Scientist: How does a nanobody grip a site made largely of β-strands, where small polar side chains and backbone groups mingle with valines and scattered charges? Water already satisfies the polar groups, so a binder must compensate for displacing it. The target is a TadE/TadG family type IV pilus assembly protein from Sphingosinicellaceae.

The target sequence is: MAKLARSRRGAVAAEFGLVMPLFISMFMGMVEYSFVYFTYGNMQAATRDVTRQLAVNTLMPGQAEAELKRRMPPWASDSVTVSVNQSAPSNPATNVITMTTDLPIAKATPIGFFTKAQTTDISSSVEMKQELPFVEVGA

The starting nanobody is: QVQLVESGGGLVQAGGSLRLSCAASGITISNYKLAWYRQDPGKQRALVARIGTTGSTYYDDSVKGRFTISRDNAKNTVHLQMNSLKPEDTAVYYCNANNPARKEDYWGQGTQVTVSS

Predicted structure:
Amino acid sequence: MAKLARSRRGAVAAEFGLVMPLFISMFMGMVEYSFVYFTYGNMQAATRDVTRQLAVNTLMPGQAEAELKRRMPPWASDSVTVSVNQSAPSNPATNVITMTTDLPIAKATPIGFFTKAQTTDISSSVEMKQELPFVEVGA
Amino acid sequence: QVQLVESGGGLVQAGGSLRLSCAASGITISNYKLAWYRQDPGKQRALVARIGTTGSTYYDDSVKGRFTISRDNAKNTVHLQMNSLKPEDTAVYYCNANNPARKEDYWGQGTQVTVSS
């Protein structure tokens, strides 16, 4: 009697133990990737705005990293990698400024449930024609 | 034409140090973001460290504080200083140079790093 009753309770506990982790995982995934989308949208907007400031000479290339990090969410700001490329730095009339930002997906969210094991990067790249020359040495 | 050549790998005891170097030819690395990846047997490549053209750096949490990436644009090389090595750091390390604006992505052949207990 006790052996059969314990066996049936064990089967119920095993079924409950299998379903709860799946439900929790689905919920955490939805929340985690919502933060990833939010961070990606902020990163694209920040990259576009900083690139525009470079193109109109309200920001120098040496300031681009600091200004971009300032615009990022706090969980991501220390983990972004910034690159600024110029097609023709000595000729402002034809120069195209390209700014690229990269962020590991695990750092795009404050919740590292699924993304902690992933090696994927999220990236934003914006290019704009230079409108005003830079006013710095070596440009 | 474009070639990335890694060097500096080898066998080292746990707690030791290695310095990996990647020499580039056919490109000027000042225009590229540079990275080190590693690949454990049977797994996909994982990002270890990256350095942008501005000098901004990123490190995987497992190596932060132990590894240092640096670029030498004058010598056209990128380096990875690996300190306090652990057996878990055993992998093939790859040098990567990437410029998404020009749709360029170059990889080296890899160098083996083995950390013994």
């Amino acid at each position: 009697m006790a052996k059969l009753a314990r066996s049936r309770r064990g089967a119920v506990a095993a079924e409950f133990g299998l379903v709860m982790p799946l439900f929790i995982s689905m919920f955490m995934g939805m929340v985690e990737y919502s933060f990833v989308y939010f961070t990606y949208g902020n990163m694209q907007a920040a990259t576009r705005d900083v690139t525009r400031q470079l193109a109109v000479n309200t920001l120098m290339p040496g300031q681009a990293e600091a200004e971009l990090k300032r615009r990022m969410p706090p969980w991501a700001s220390d983990s972004v990698t910034v690159s600024v490329n110029q097609s023709a730095p000595s000729n402002p009339a034809t120069n195209v400024i390209t700014m690229t930002t990269d962020l590991p997906i695990a750092k795009a969210t404050p919740i590292g449930f699924f993304t902690k094991a992933q090696t994927t990067d999220i990236s934003s790249s914006v290019e704009m024609k230079q409108e005003l020359p830079f006013v710095e040495v070596g440009a | 034409q474009v070639q990335l050549v890694e060097s500096g790998g080898g066998l080292v005891q746990a707690g030791g140090s290695l310095r990996l170097s990647c020499a580039a030819s056919g490109i000027t690395i000042s225009n590229y973001k540079l990275a080190w990846y590693r690949q454990d047997p049977g797994k996909q490549r994982a990002l270890v460290a990256r350095i942008g053209t501005t000098g901004s750096t990123y490190y995987d949490d497992s190596v932060k504080g132990r590894f240092t990436i640096s670029r030498d644009n004058a010598k056209n090389t990128v380096h990875l200083q690996m300190n306090s090595l652990k057996p878990e750091d055993t992998a093939v390390y790859y040098c990567n140079a990437n410029n998404p604006a020009r749709k360029e992505d170059y990889w080296g052949q890899g160098t083996q790093v083995t950390v013994s207990s």

Colleague: All structures and outcomes here are computed, and none is measured. Numbering runs sequentially along each chain, without an antibody scheme. Initially, the binder's CDR2 lies along the target strand around Val82, CDR1 reaches target Asn85 and Asp102, and CDR3 rests on target Thr98 and Thr100. The starting nanobody is our first working design, and each variant is compared with the working design of the moment.

Scientist: Does the Tyr58→Asn variant, in CDR2, outperform the working design?

Colleague: No, it is predicted to underperform. Tyr58 lies against target Ser79, Pro104 and Lys107, and with Asn the binder has no reliable placement. A small amide probably cannot replace a broad ring against proline and the hydrocarbon stem of lysine.

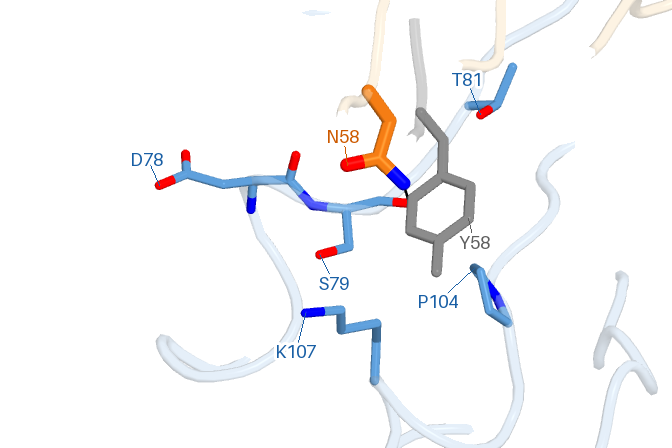
Tyr58→Asn near target Ser79, Pro104 and Lys107, with the old side chain gray, the new one orange and target residues blue. Each close-up shows one of several predicted models, with close polar atoms joined by dashes; some don't hold up in repeat predictions, and the text doesn't count them.

Scientist: Is Thr53→Ser with Ser56→Leu, both in CDR2, a downgrade?

Colleague: Yes, a large predicted downgrade. Thr53 hydrogen-bonds with target Ser83 and the Val84 backbone, while Ser56 touches target Glu65 and bonds to the Val82 backbone. The variant's pose is uncertain. Ser retains a hydroxyl and Leu does not, which casts suspicion on Leu, but their effects cannot be separated.

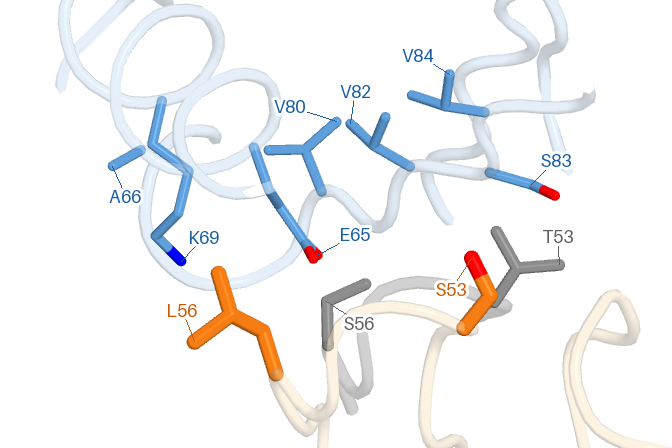
Thr53→Ser and Ser56→Leu, with target Glu65, Val82, Ser83 and Val84.

Scientist: What's the binding outcome of Lys33→Leu in CDR1?

Colleague: A predicted reduction. Lys33 forms a salt bridge with target Asp102. Leu leaves no dependable pose, plausibly because it offers that carboxylate a hydrocarbon in place of a countercharge.

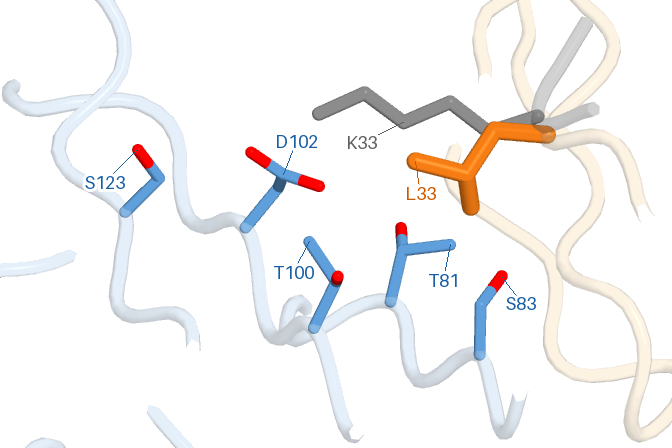
Lys33→Leu, with target Thr81, Thr100 and Asp102.

Scientist: Is Thr54→Arg, in CDR2, a favourable change?

Colleague: No, it is predicted to be unfavourable. Thr54 sits against target Val82 and hydrogen-bonds to its backbone. The Arg variant cannot be placed with confidence; a long, charged side chain may fit poorly beside that valine.

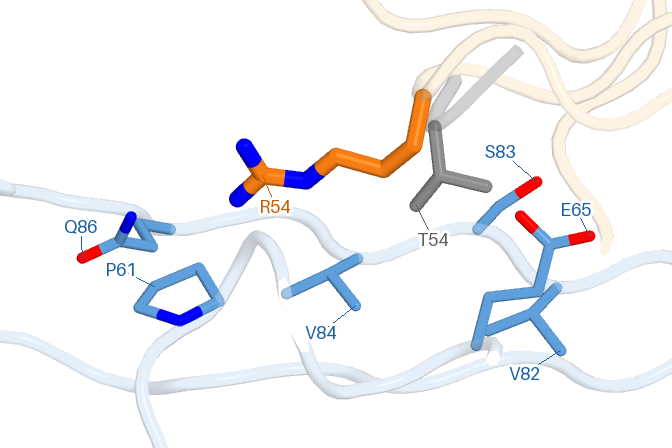
Thr54→Arg, with target Glu65, Val82 and Val84.

Scientist: Does Thr53→Asp outperform the working design?

Colleague: No, its modelled binding is weaker, and its position on the target is unclear. The Thr53 hydroxyl bonds to the backbone of target Val84. Asp normally cannot donate a hydrogen bond, and pressing its charge against the strand would probably be costly.

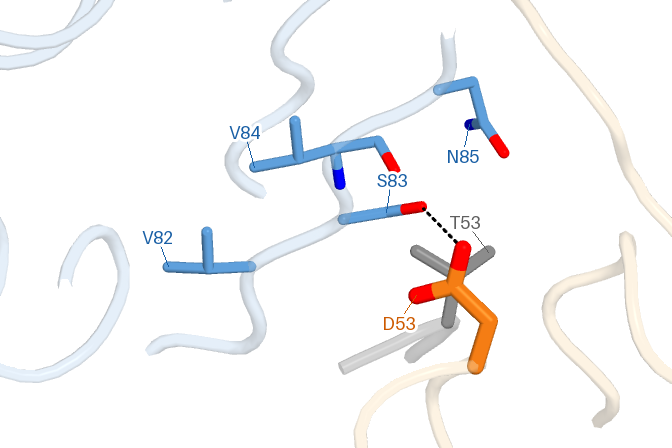
Thr53→Asp, with target Ser83, Val84 and Asn85.

Scientist: Should Ser56→Lys be considered a downgrade?

Colleague: Yes, a steep one in the predictions, with no settled pose. Target Glu65 might seem to invite a positive charge, but Ser56 also bonds to the target's Val82 backbone. I infer that this close approach needs a short side chain.

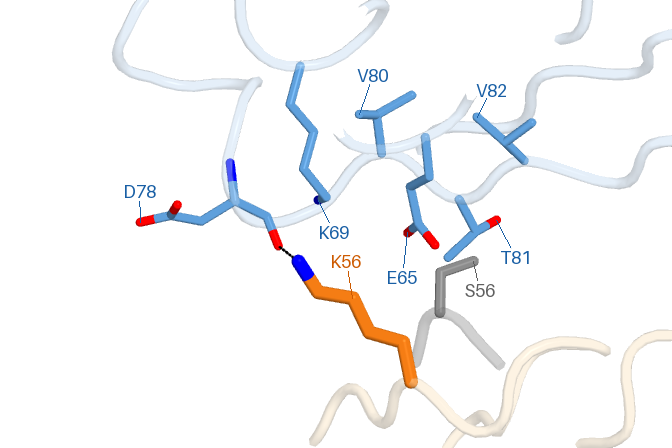
Ser56→Lys, with target Glu65, Lys69 and Val82.

Scientist: What does Pro100→Arg in CDR3 do to binding?

Colleague: The prediction is an improvement. Pro100 only rests on target Thr100. Arg keeps that contact, forms a salt bridge with target Asp102, and both touches and hydrogen-bonds to target Ser123. Its reach and charge seem to suit this polar patch. Elsewhere, binder Lys33 meets target Thr81, and the Ser56 backbone bonds to target Glu65. Arg100 joins the working design.

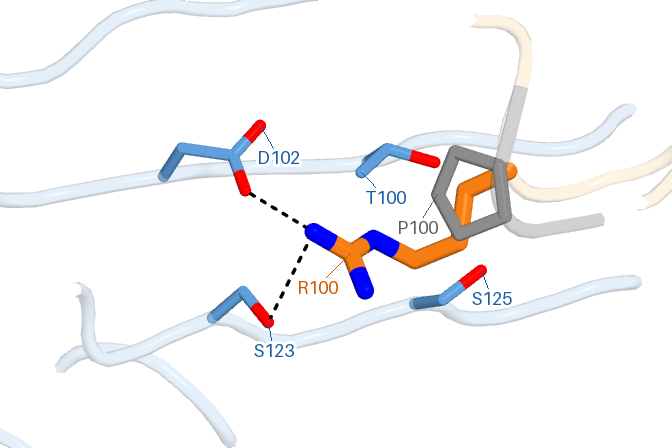
Pro100→Arg, with target Thr100, Asp102 and Ser123.

Scientist: On that background, is Tyr58→Asn with Ala101→His in CDR3 favourable?

Colleague: No, the computed result is strongly unfavourable, with no trustworthy pose. The ring beside target Pro104 is gone, and a bulkier residue replaces Ala101 at target Thr98. Asn58 already fares poorly alone, so we cannot say what His adds.

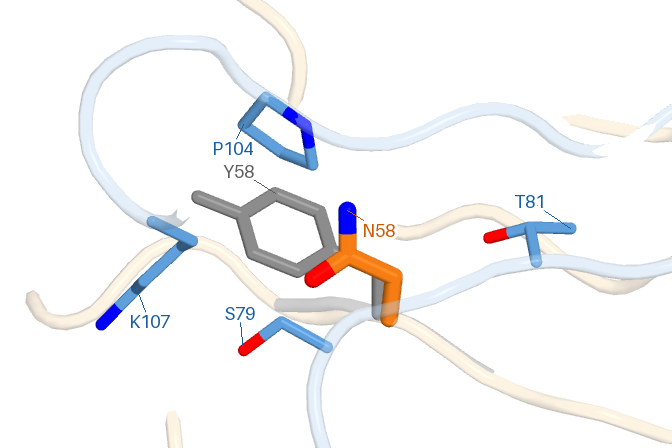
Tyr58→Asn, with target Ser79, Pro104 and Lys107.

Scientist: Does Gly55→Arg, in CDR2, outperform the working design?

Colleague: No, they are predicted to perform alike. Both Gly and Arg only graze target Glu65. The recently gained contacts of binder Lys33 and Ser56 disappear, as does the hydrogen bond from Arg100 to target Ser123, so those may be dispensable. We keep Gly55.

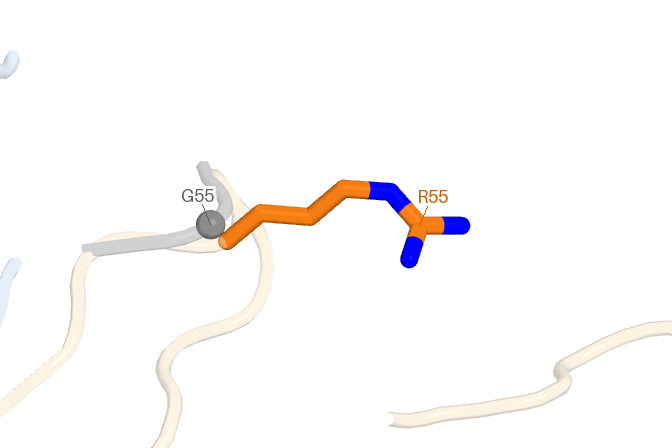
Gly55→Arg, with no target residue close enough to be drawn.

Scientist: Is Asn31→Ile in CDR1, together with Ala101→Pro, a downgrade?

Colleague: No, a large predicted upgrade. In the working design, Asn31 hardly reaches target Asn85; Ile lies against it and restores a backbone hydrogen bond seen at the start. Pro101 touches target Thr98 as Ala does, and may stiffen CDR3. Binder Thr54 gains contact with target Ser83 and Val84, while Arg100 leaves target Thr100, Lys33 leaves Thr81, and Ser56 loses its backbone bond to Glu65. Both substitutions carry forward, and neither can be credited alone.

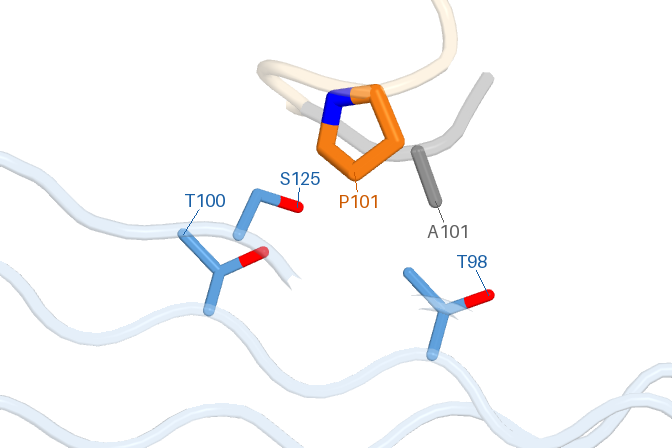
Ala101→Pro, with target Thr98, Thr100 and Ser125.

Scientist: What's the binding outcome of Thr54→Ile?

Colleague: A modelled improvement. Ile gives up Thr's hydrogen bond to the target's Val82 backbone and its contact with Ser83, but stays against Val82 and Val84. A compact, branched hydrocarbon probably suits these valines better than either a hydroxyl or Arg. Nearby, binder Thr53 gains a hydrogen bond to target Asn85, and Ser56 bonds to target Glu65 and touches Val82. Ile54 enters the working design.

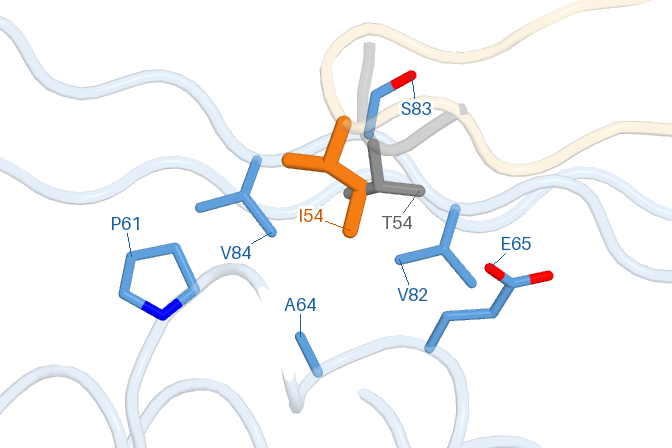
Thr54→Ile, with target Ala64, Val82 and Val84.

Scientist: Is Tyr58→Phe favourable?

Colleague: It is predicted to be neutral. Tyr58 now contacts target Ser79 and Pro104; Phe does the same and also reaches Lys107. Taken with the Asn result, this suggests that the ring matters more than the hydroxyl. Tyr58 stays.

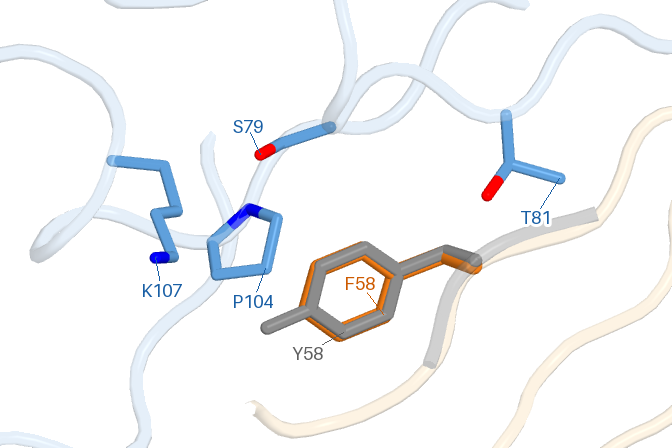
Tyr58→Phe, with target Ser79, Pro104 and Lys107.

Scientist: Does Ile54→Phe outperform the working design?

Colleague: No, predicted binding is far weaker, and no clear pose emerges. Ile fits against target Val82 and Val84, where a rigid aromatic ring may be too large or the wrong shape. Hydrophobicity alone is apparently not enough.

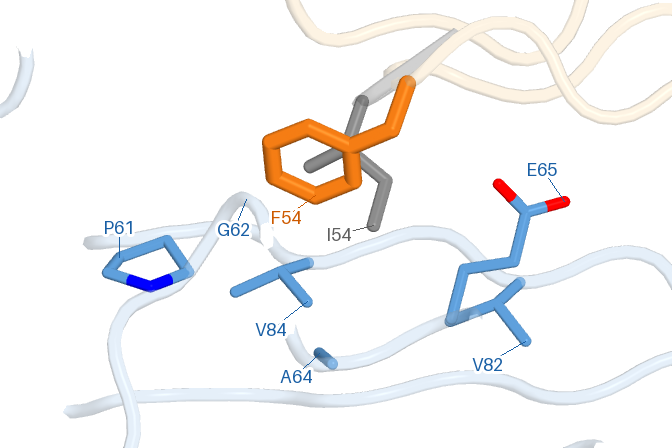
Ile54→Phe, with target Pro61, Ala64, Val82 and Val84.

Scientist: Should Thr53→Val count as a downgrade?

Colleague: Yes, a severe predicted downgrade, with the placement left in doubt. Val has nearly Thr's shape but swaps the hydroxyl for a methyl, so its side chain cannot bond to target Asn85 or the Val84 backbone. Together with the Asp result, that points to a need for a neutral hydroxyl.

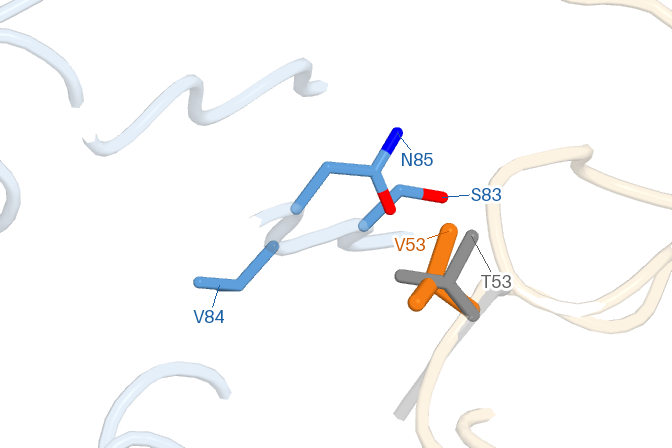
Thr53→Val laid onto the earlier design's pose, with target Ser83, Val84 and Asn85.

Scientist: What happens to binding with Ser56→Arg?

Colleague: A large computed reduction. Ser56 now nestles among target Glu65, Thr81 and Val82, hydrogen-bonding to Glu65 and the Val82 backbone. Arg, like Lys, yields no convincing pose, which again suggests too little room for a long side chain, even one with a complementary charge.

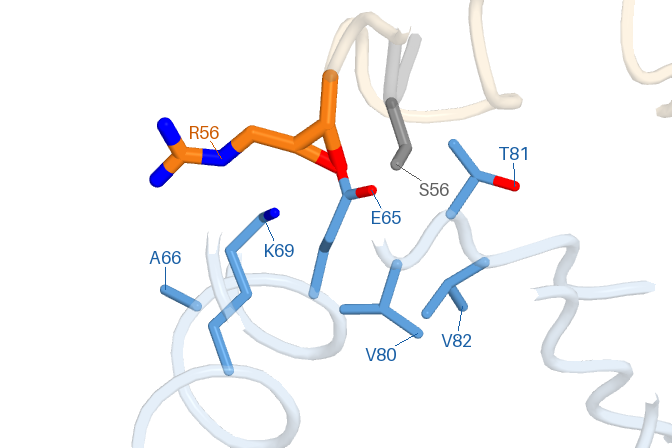
Ser56→Arg, with target Glu65, Thr81 and Val82.

Scientist: Is Ser30→His, in CDR1, favourable?

Colleague: It is expected to be neither favourable nor harmful. Either residue merely skims target Asn85, so the position seems too peripheral for this swap to matter. We retain Ser30.

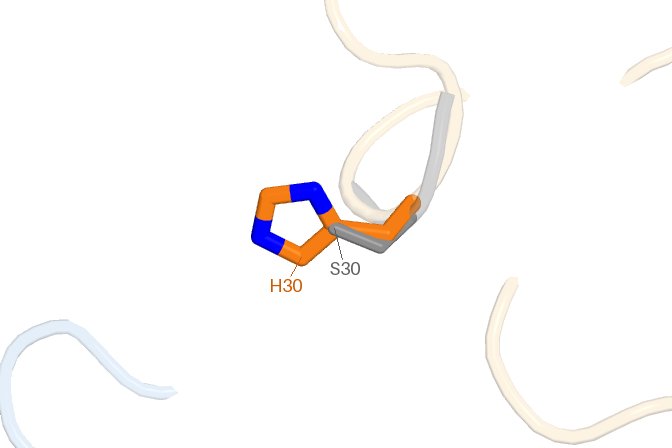
Ser30→His, with no target residue near enough to be drawn.

Scientist: Does Thr53→Val with Ser56→Pro outperform the working design?

Colleague: No, it is predicted to fall far short and has no assured pose. The pair removes hydroxyls facing target Val84 and Asn85 on one side, and Glu65 and Val82 on the other. Val53 alone is already very damaging, so Pro's share is unknown.

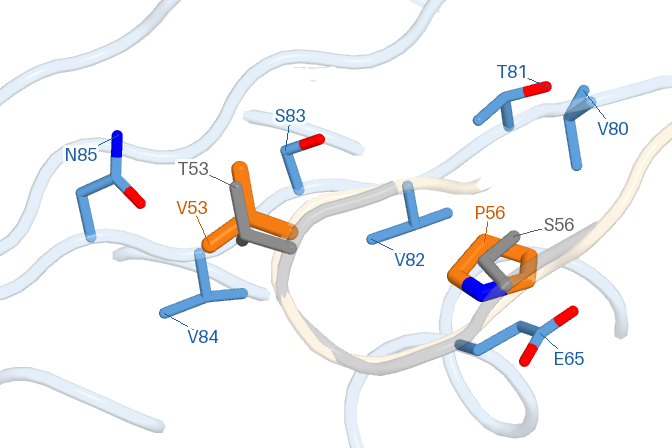
Thr53→Val and Ser56→Pro laid onto the earlier design's pose, with target Glu65, Val82, Val84 and Asn85.

Scientist: Is Ile54→Phe with Ser56→Pro a downgrade?

Colleague: Yes, a large one by prediction, and its pose is unresolved. Phe may crowd target Val82 and Val84, while Pro lacks both Ser's hydroxyl and a backbone NH. Since Phe54 alone causes a large drop, this pair does not isolate Pro either.

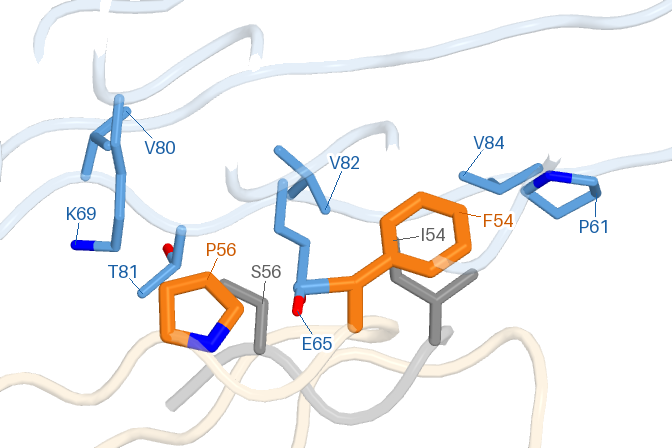
Ile54→Phe and Ser56→Pro, with target Glu65, Val82 and Val84.

Scientist: Which design is best overall?

Colleague: The one carrying Asn31→Ile, Thr54→Ile, Pro100→Arg and Ala101→Pro. It is predicted to bind far better than the start, with a confidently modelled interface.

Its sequence is: QVQLVESGGGLVQAGGSLRLSCAASGITISIYKLAWYRQDPGKQRALVARIGTIGSTYYDDSVKGRFTISRDNAKNTVHLQMNSLKPEDTAVYYCNANNRPRKEDYWGQGTQVTVSS

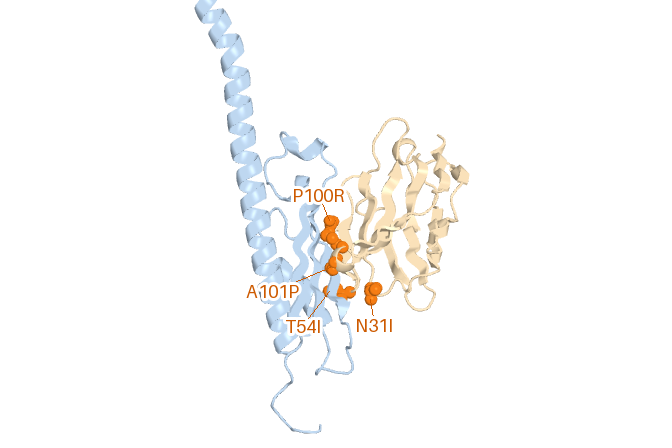
The whole final complex, with the target pale blue, the binder pale orange and side chains that differ from the start as orange spheres.

Scientist: What does this target want from a binder?

Colleague: The predictions favour a closely fitted CDR2 along the target strand from Thr81 to Asn85. That means Thr at binder position 53 for hydrogen bonding, a compact hydrophobe such as Ile at 54 against the valines, and a small hydroxyl residue, Ser, at 56. Position 58 wants an aromatic ring, Tyr or Phe, against target Pro104.

Around that core, they favour Lys33 opposite target Asp102, and Arg100, which in the final model engages target Ser123 without its earlier salt bridge. Ile31 at target Asn85 and Pro101 at target Thr98 are supported as a pair. Binder Arg50 and Asp61 form salt bridges with target Asp121 and Lys107, though neither is varied here.

Binder positions 30 and 55 tolerate the substitutions tried, without predicted gain. The changes to avoid are Asp or Val at 53, Arg or Phe at 54, long basic side chains at 56, and removal of the charge at 33 or the ring at 58.